User: An arginine on a helix, beside the edge of a strand, marks this site on a bacterial Pleckstrin homology domain-containing protein from Streptosporangiaceae.

The target is: MFQVEIRDGMLVLRHEPWTRLLVGRARTSVPLAAIREVRLVPAPLAEARGLRRGLVVSGFLKVGVWTGLDGVKRLICARRAPGVRIILHRRITGIDELVLSVGDAERLRARIAGVSA

The starting nanobody is: EVQLLESGGGEVQPGGSLRLSCAASGFTIGDAYMSWYRQAPGKQREWVSTIYRSGVTTYAESVKGRFTISRDNAKNTLYLQMSSLRAEDTAVYYCAKRDAIIGPTTVRFGLYWGQGTLVTVKP

The two are predicted to dock like this:
Amino acid sequence: MFQVEIRDGMLVLRHEPWTRLLVGRARTSVPLAAIREVRLVPAPLAEARGLRRGLVVSGFLKVGVWTGLDGVKRLICARRAPGVRIILHRRITGIDELVLSVGDAERLRARIAGVSA
Amino acid sequence: EVQLLESGGGEVQPGGSLRLSCAASGFTIGDAYMSWYRQAPGKQREWVSTIYRSGVTTYAESVKGRFTISRDNAKNTLYLQMSSLRAEDTAVYYCAKRDAIIGPTTVRFGLYWGQGTLVTVKP
């Protein structure tokens, strides 16, 4: 779905070509300073509710942008794998949360915490 | 204890320049994430710029190319050089030190704030 890297003070998601229309961009870049919180989540697929623009394959995959009734905007790239929920400063990034399945969620959280500390 | 003291604010004409300073005590600024934020009247506080331990700098899109964050580790002081100032840059500017609170499954980030210094851009 995407590749994740941390470089130059930025968290960068490079979206795979098949997902780009669903998320509305080729890359998602957020400054580490815009991150308010990182949570490990065992089931990122369960995190998305609300109005959606994206793809759902029930029980397997969610890709796109979900907007809750209160205007909470989540960029979701989730599959049957653990991941992270990243809470952002909306005014800096235009997005409230990233909900991502990642291969080593604890490592990603530690990298964000270590670089941020 | 952590203390942050901003200075260098004032009135300036559009297109002008101003340098803000933030004197830090209770920690070494070279070992921390240091940031500038600003708050315009009636608006929420917004991020402006960050300098990381490594010296890497990042900027909000609205100030990129016009503002430069820097530090002097010998003086334990953070700076924001502002140029090409616009009316929309009018705000109270805050120096901030970023702390991480690490839990079992969560990292939360908090900030220590200075008192702020007012920048007014007037015609």
């Amino acid at each position: 779905m995407f590749q994740v890297e941390i470089r130059d003070g930025m968290l960068v998601l490079r979206h795979e070509p098949w997902t780009r229309l669903l998320v509305g961009r080729a890359r998602t870049s957020v400054p580490l300073a815009a991150i308010r919180e990182v949570r490990l989540v065992p089931a990122p697929l369960a995190e998305a509710r609300g109005l959606r623009r994206g793809l759902v394959v029930s029980g397997f995959l969610k890709v796109g942008v979900w907007t809750g009734l209160d205007g909470v905007k989540r960029l979701i790239c989730a599959r049957r794998a653990p991941g992270v929920r990243i809470i952002l400063h909306r005014r800096i990034t235009g997005i409230d949360e990233l909900v991502l399945s990642v291969g080593d969620a604890e490592r990603l959280r530690a990298r964000i915490a270590g670089v941020s500390a | 204890e952590v203390q942050l003291l901003e200075s260098g604010g004032g009135e300036v004409q559009p297109g002008g320049s101003l340098r803000l300073s933030c004197a830090a005590s209770g920690f070494t600024i070279g070992d921390a994430y240091m940031s500038w934020y600003r708050q315009a009247p009636g608006k929420q506080r917004e991020w402006v710029s960050t300098i990381y331990r490594s010296g890497v700098t990042t900027y909000a899109e609205s100030v990129k190319g016009r503002f430069t964050i820097s530090r002097d580790n010998a003086k334990n002081t953070l700076y924001l050089q502002m140029s090409s100032l616009r009316a929309e840059d009018t705000a109270v500017y805050y120096c901030a030190k970023r702390d991480a609170i690490i839990g079992p499954t969560t990292v939360r980030f908090g900030l220590y704030w200075g008192q702020g210094t007012l920048v007014t851009v007037k015609p």

How do they meet?

Advisor: Every structure and binding effect here is inferred by computation, not observed. The nanobody's CDR3 pairs backbone to backbone with target strand residues R36, V38 and L40 and reaches that arginine, target R109. CDR2 lies against the target's D8 and G9 loop. Numbering is sequential along each chain, and the parent is the best design so far.

User: What does R98I+T105L do in CDR3?

Advisor: This mutant is less likely to bind, by the model. The parent's R98 hydrogen-bonds to the backbone of target L32, A33 and I35, which an isoleucine side chain cannot do. No reliable pose emerges to confirm that explanation.

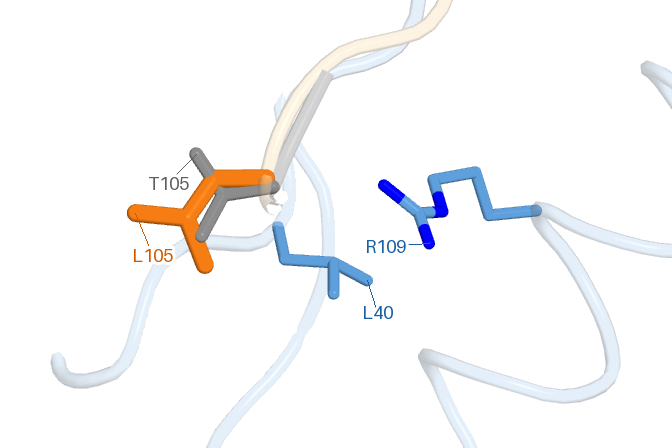
T105L beside target L40 and R109, with the old side chain gray, the new one orange and target residues blue. Only one of the repeated predictions is pictured each time, with dashes for its possible hydrogen bonds; the text goes by what most predictions agree on, which may be fewer bonds.

User: And Y52F+V56Y in CDR2?

Advisor: The model finds it about as likely to bind, so the parent stays. Removing the hydroxyl at 52 loses hydrogen bonds to the backbone of target G9 and A33, while Y56 adds one to target D8, perhaps compensating.

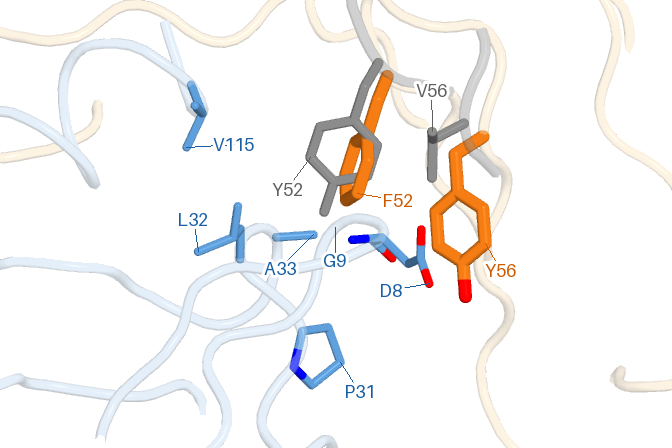
Y52F+V56Y with target D8, G9, L32 and A33.

User: What about V56A+D99V?

Advisor: It is far more likely to bind, by the model, and becomes the parent. The contacts do not explain this: A56 rests on target D8 as valine did, and CDR3 position 99 has no lasting target contact either way. Removing a charge might favor the loop's bound shape, but neither substitution is tested alone.

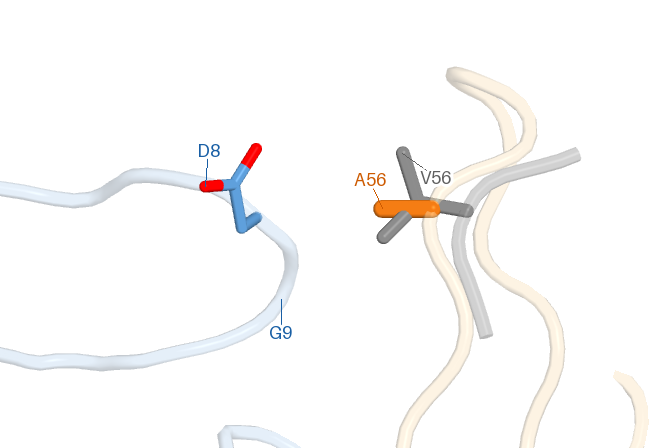
V56A beside target D8 and G9.

User: How does A56T+T105F fare?

Advisor: Binding is far less likely, by the model. T56 only grazes target D8, and nearby Y52 and T58 lose contacts with target A33 and G9. F105 keeps the backbone bond to target L40. Either larger side chain might shift the fit.

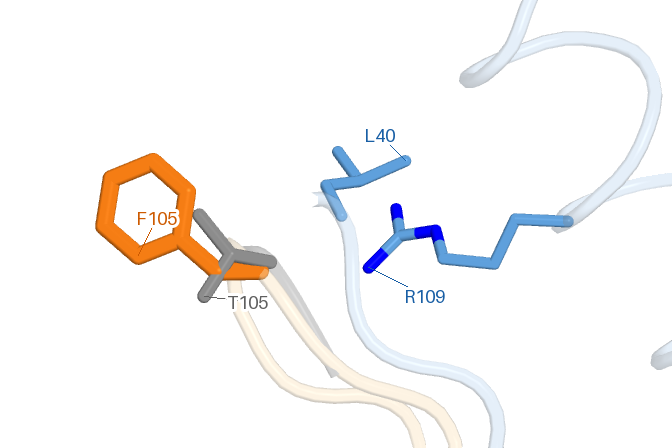
T105F near target L40 and R109.

User: And R98W+P104D+V107F, all in CDR3?

Advisor: The model rates it far less likely to bind and cannot place it confidently. In the parent, R98 bonds to target L32, the P104 backbone bonds to target R109, and V107 nestles against target R109 and A113. Two aromatic rings may be too bulky here.

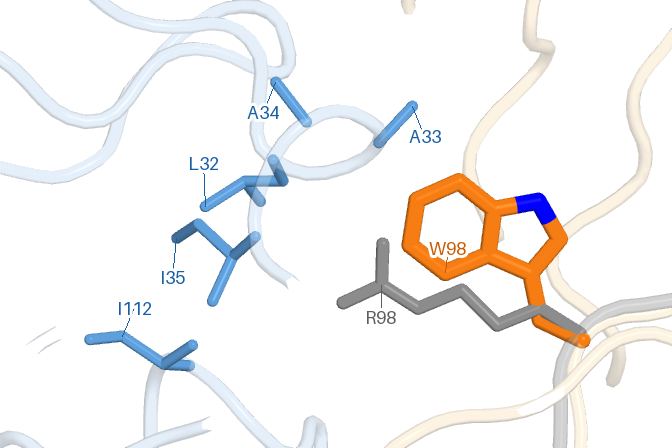
R98W laid onto the parent's pose, with target L32, A33 and I35.

User: What of Y33F+R98I+G103D?

Advisor: This mutant is also far less likely to bind, by the model, with no dependable pose. Y33 in CDR1 only brushes the target in the parent. Losing R98's hydrogen bonding could matter, as could restricting the glycine whose backbone meets target R109.

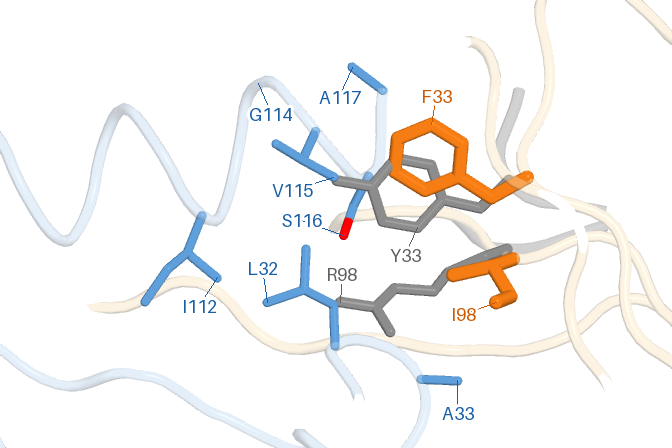
Y33F+R98I near target L32, A33, I112 and G114.

User: How about A56Q+T58W+R108Y?

Advisor: By the model, it is far less likely to bind. Its placement is uncertain, but tyrosine cannot keep R108's salt bridge to target E37, and larger CDR2 side chains may crowd target D8, G9 and P31.

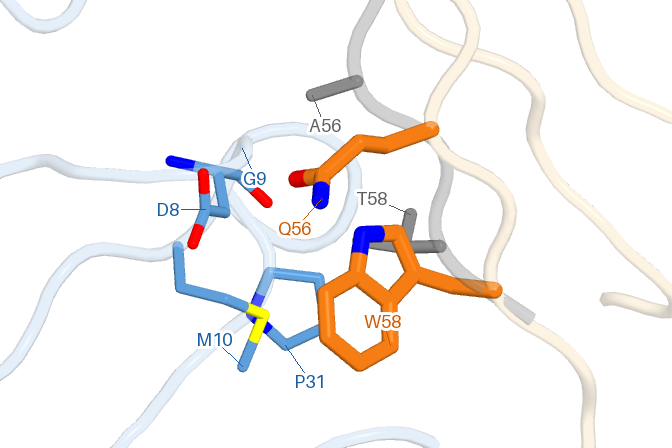
A56Q+T58W with target D8, G9, M10 and P31.

User: What happens with R98K+A100R?

Advisor: The model makes binding far less likely and settles on no pose. Lysine keeps the charge but lacks arginine's spread of hydrogen-bond donors. A100 only skims target A113, so a long, charged replacement there could also be responsible.

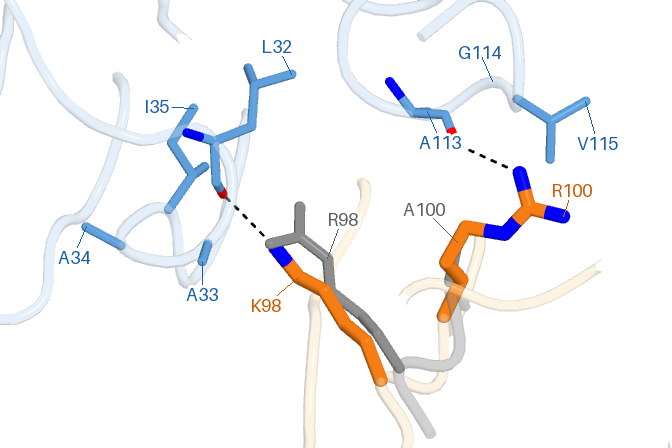
R98K+A100R near target L32, A33, I35 and A113.

User: And R53K+T105L+R108W?

Advisor: It comes out far less likely to bind in the model. W108 still touches target E37 but loses the salt bridge, a plausible cost. In CDR2, position 53 trades a hydrogen bond to target G114 for contact with target A117. L105 stays paired with target L40, and its backbone bonds to target R109 as G103 lets go.

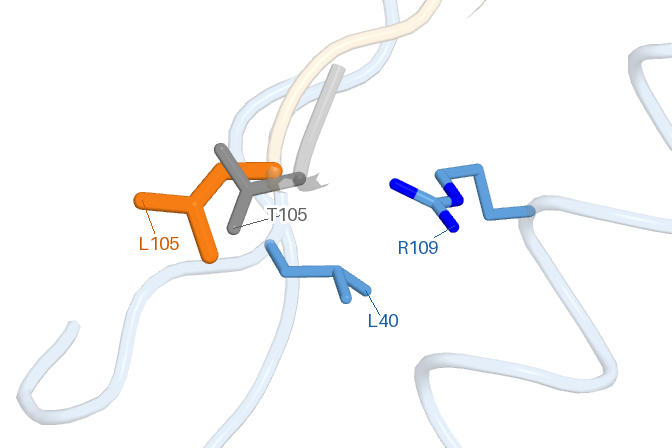
T105L with target L40 and R109.

User: What does R98H+P104G do?

Advisor: The mutant is less likely to bind, by the model. H98 leans on target A33 without arginine's bond to target L32, perhaps because it is too short. G104 keeps the backbone bond to target R109, though G103 loses its own and T105 gains one.

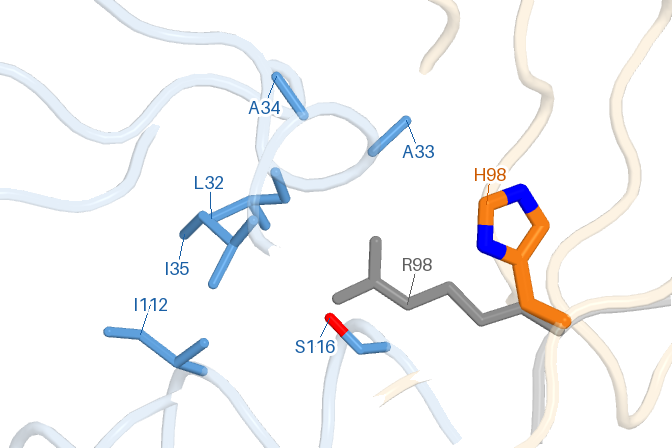
R98H beside target L32, A33 and I35.

User: How does Y52P+P104R+V107T compare?

Advisor: This one is more likely to bind, by the model, and all three substitutions carry forward. P52 gives up tyrosine's bonds to target G9 and A33, while binder Y33 gains a bond to target A33 and contacts with target V115 and S116, possibly using the vacated room. R104 keeps the backbone bond to target R109. T107 hydrogen-bonds to that arginine but loses contact with target A113.

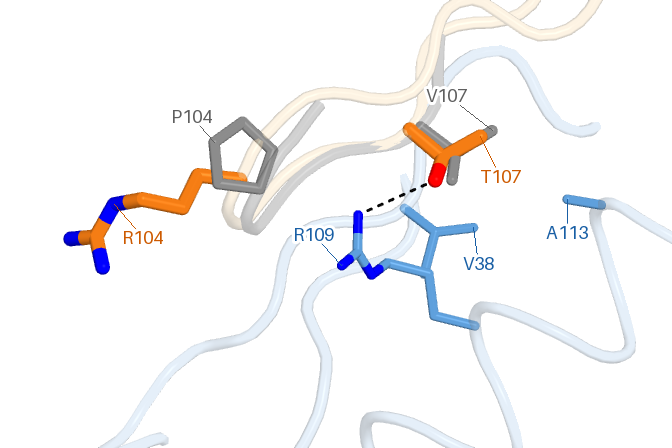
P104R+V107T with target V38, R109 and A113.

User: And T107V+L111N?

Advisor: The model judges it more likely to bind, making it the parent. Valine returns, exchanging the hydrogen bond to target R109 for nonpolar contact with target A113, which may suit this helix face. CDR3 position 111 has no persistent target contact before or after, but could contribute indirectly.

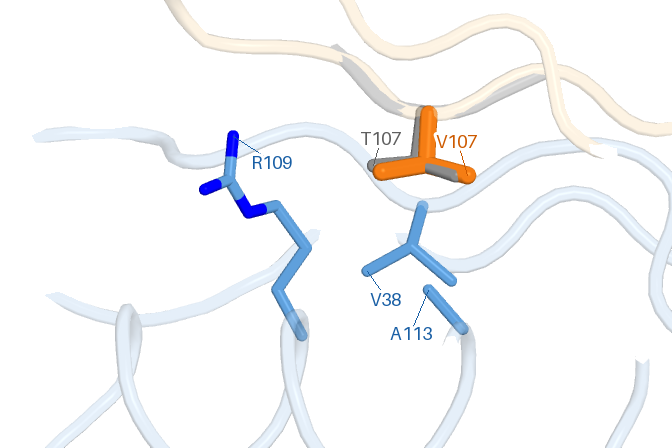
T107V beside target V38, R109 and A113.

User: What about Y33L+R98F+V107R?

Advisor: Binding becomes far less likely, by the model, and no trustworthy pose results. The parent's R98 bonds to the backbone of target L32, A33, I35 and S116, which phenylalanine cannot reproduce. L33 lacks tyrosine's hydroxyl, and R107 would bring a like charge toward target R109.

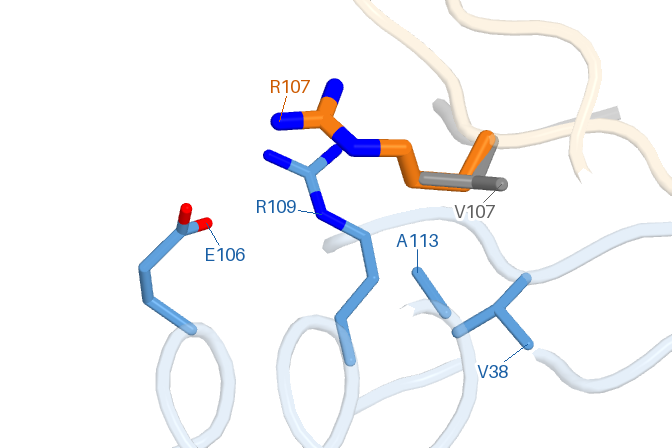
V107R near target V38, E106, R109 and A113.

User: How does Y33H+V99L fare?

Advisor: It is far less likely to bind, by the model. Binder Y33 contacts target A33, V115, S116 and A117, whereas histidine keeps only S116. L99, like valine, merely grazes target A117, although its extra bulk might disturb CDR3.

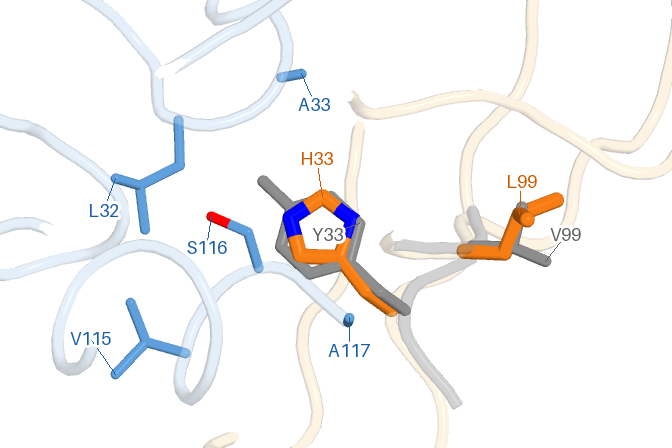
Y33H+V99L with target A33, V115, S116 and A117.

User: And Y33V+T105N?

Advisor: Binding is about equally likely in the model, and the parent stays. V33 touches target S116 and A117, N105 keeps the backbone pairing with target L40, and binder R53 gains a bond to target A117. Valine also loses the bond to target A33, so that loss alone probably does not explain the histidine mutant.

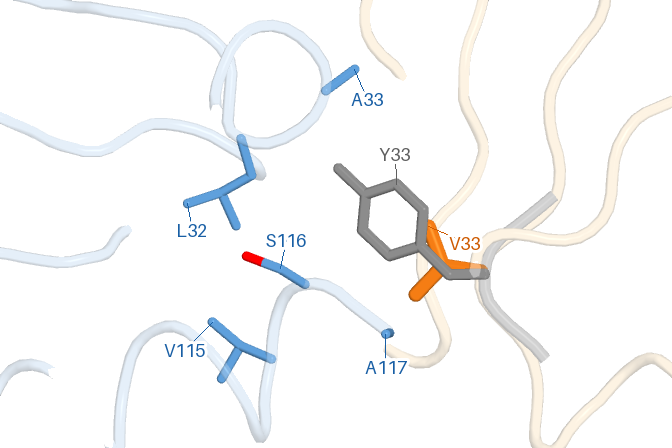
Y33V near target A33, V115, S116 and A117.

User: What does T58H+F109T do?

Advisor: By the model, this mutant is far less likely to bind. T109 keeps the backbone pairing with target R36 and bonds to target I35, but loses the ring's packing against target I35, I112, A113 and A117. H58 moves from target G9 to D8 and M10. The new polar contacts probably cannot replace the hydrophobic ones, though either substitution may contribute.

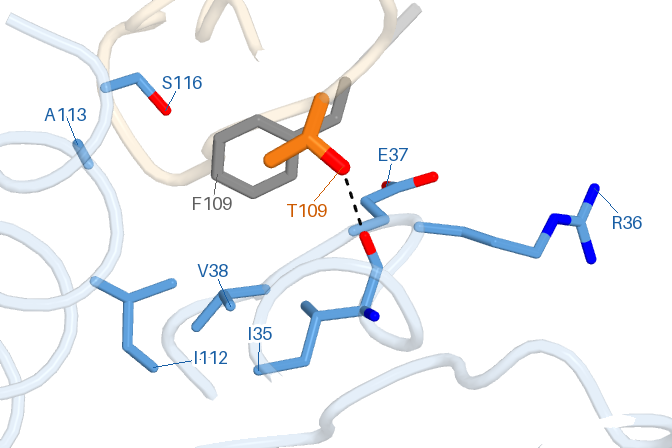
F109T with target I35, R36, I112 and A113.

User: Which design is best overall?

Advisor: The one carrying Y52P+V56A+D99V+P104R+L111N, which is far more likely to bind than the start, by the model.

Its sequence is: EVQLLESGGGEVQPGGSLRLSCAASGFTIGDAYMSWYRQAPGKQREWVSTIPRSGATTYAESVKGRFTISRDNAKNTLYLQMSSLRAEDTAVYYCAKRVAIIGRTTVRFGNYWGQGTLVTVKP

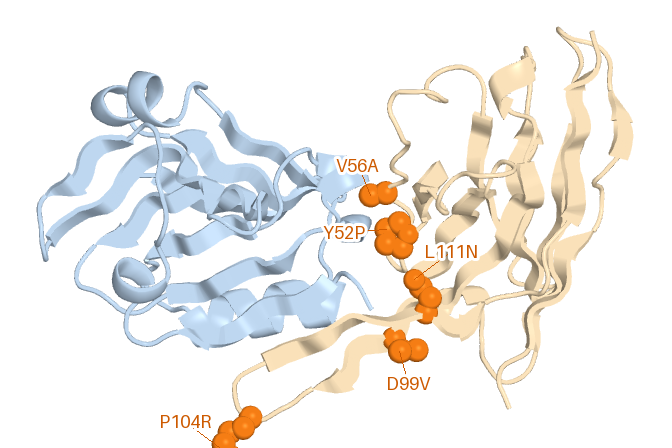
The final complex, with the target pale blue, the binder pale orange and side chains that differ from the start as orange spheres.

User: What does this target want from a binder?

Advisor: The predictions favor a CDR3 that pairs with the target strand through positions 105, 107 and 109. They favor a compact nonpolar V107 and an aromatic F109 against the target helix, a positive R108 opposite target E37, and R98 donating hydrogen bonds to the backbone around target A33. Binder Y33 covers the target's C-terminal tail, though valine is tolerated alongside T105N, and framework Q44 and W47 meet target R91 and I92.

The preferred designs also keep 56 small and carry valine at 99. The predictions discourage replacing R98, removing the charge at 108 or the ring at 109, and placing bulky side chains at 58, 105 or 107. Since every mutant combines substitutions, each of these preferences remains an inference.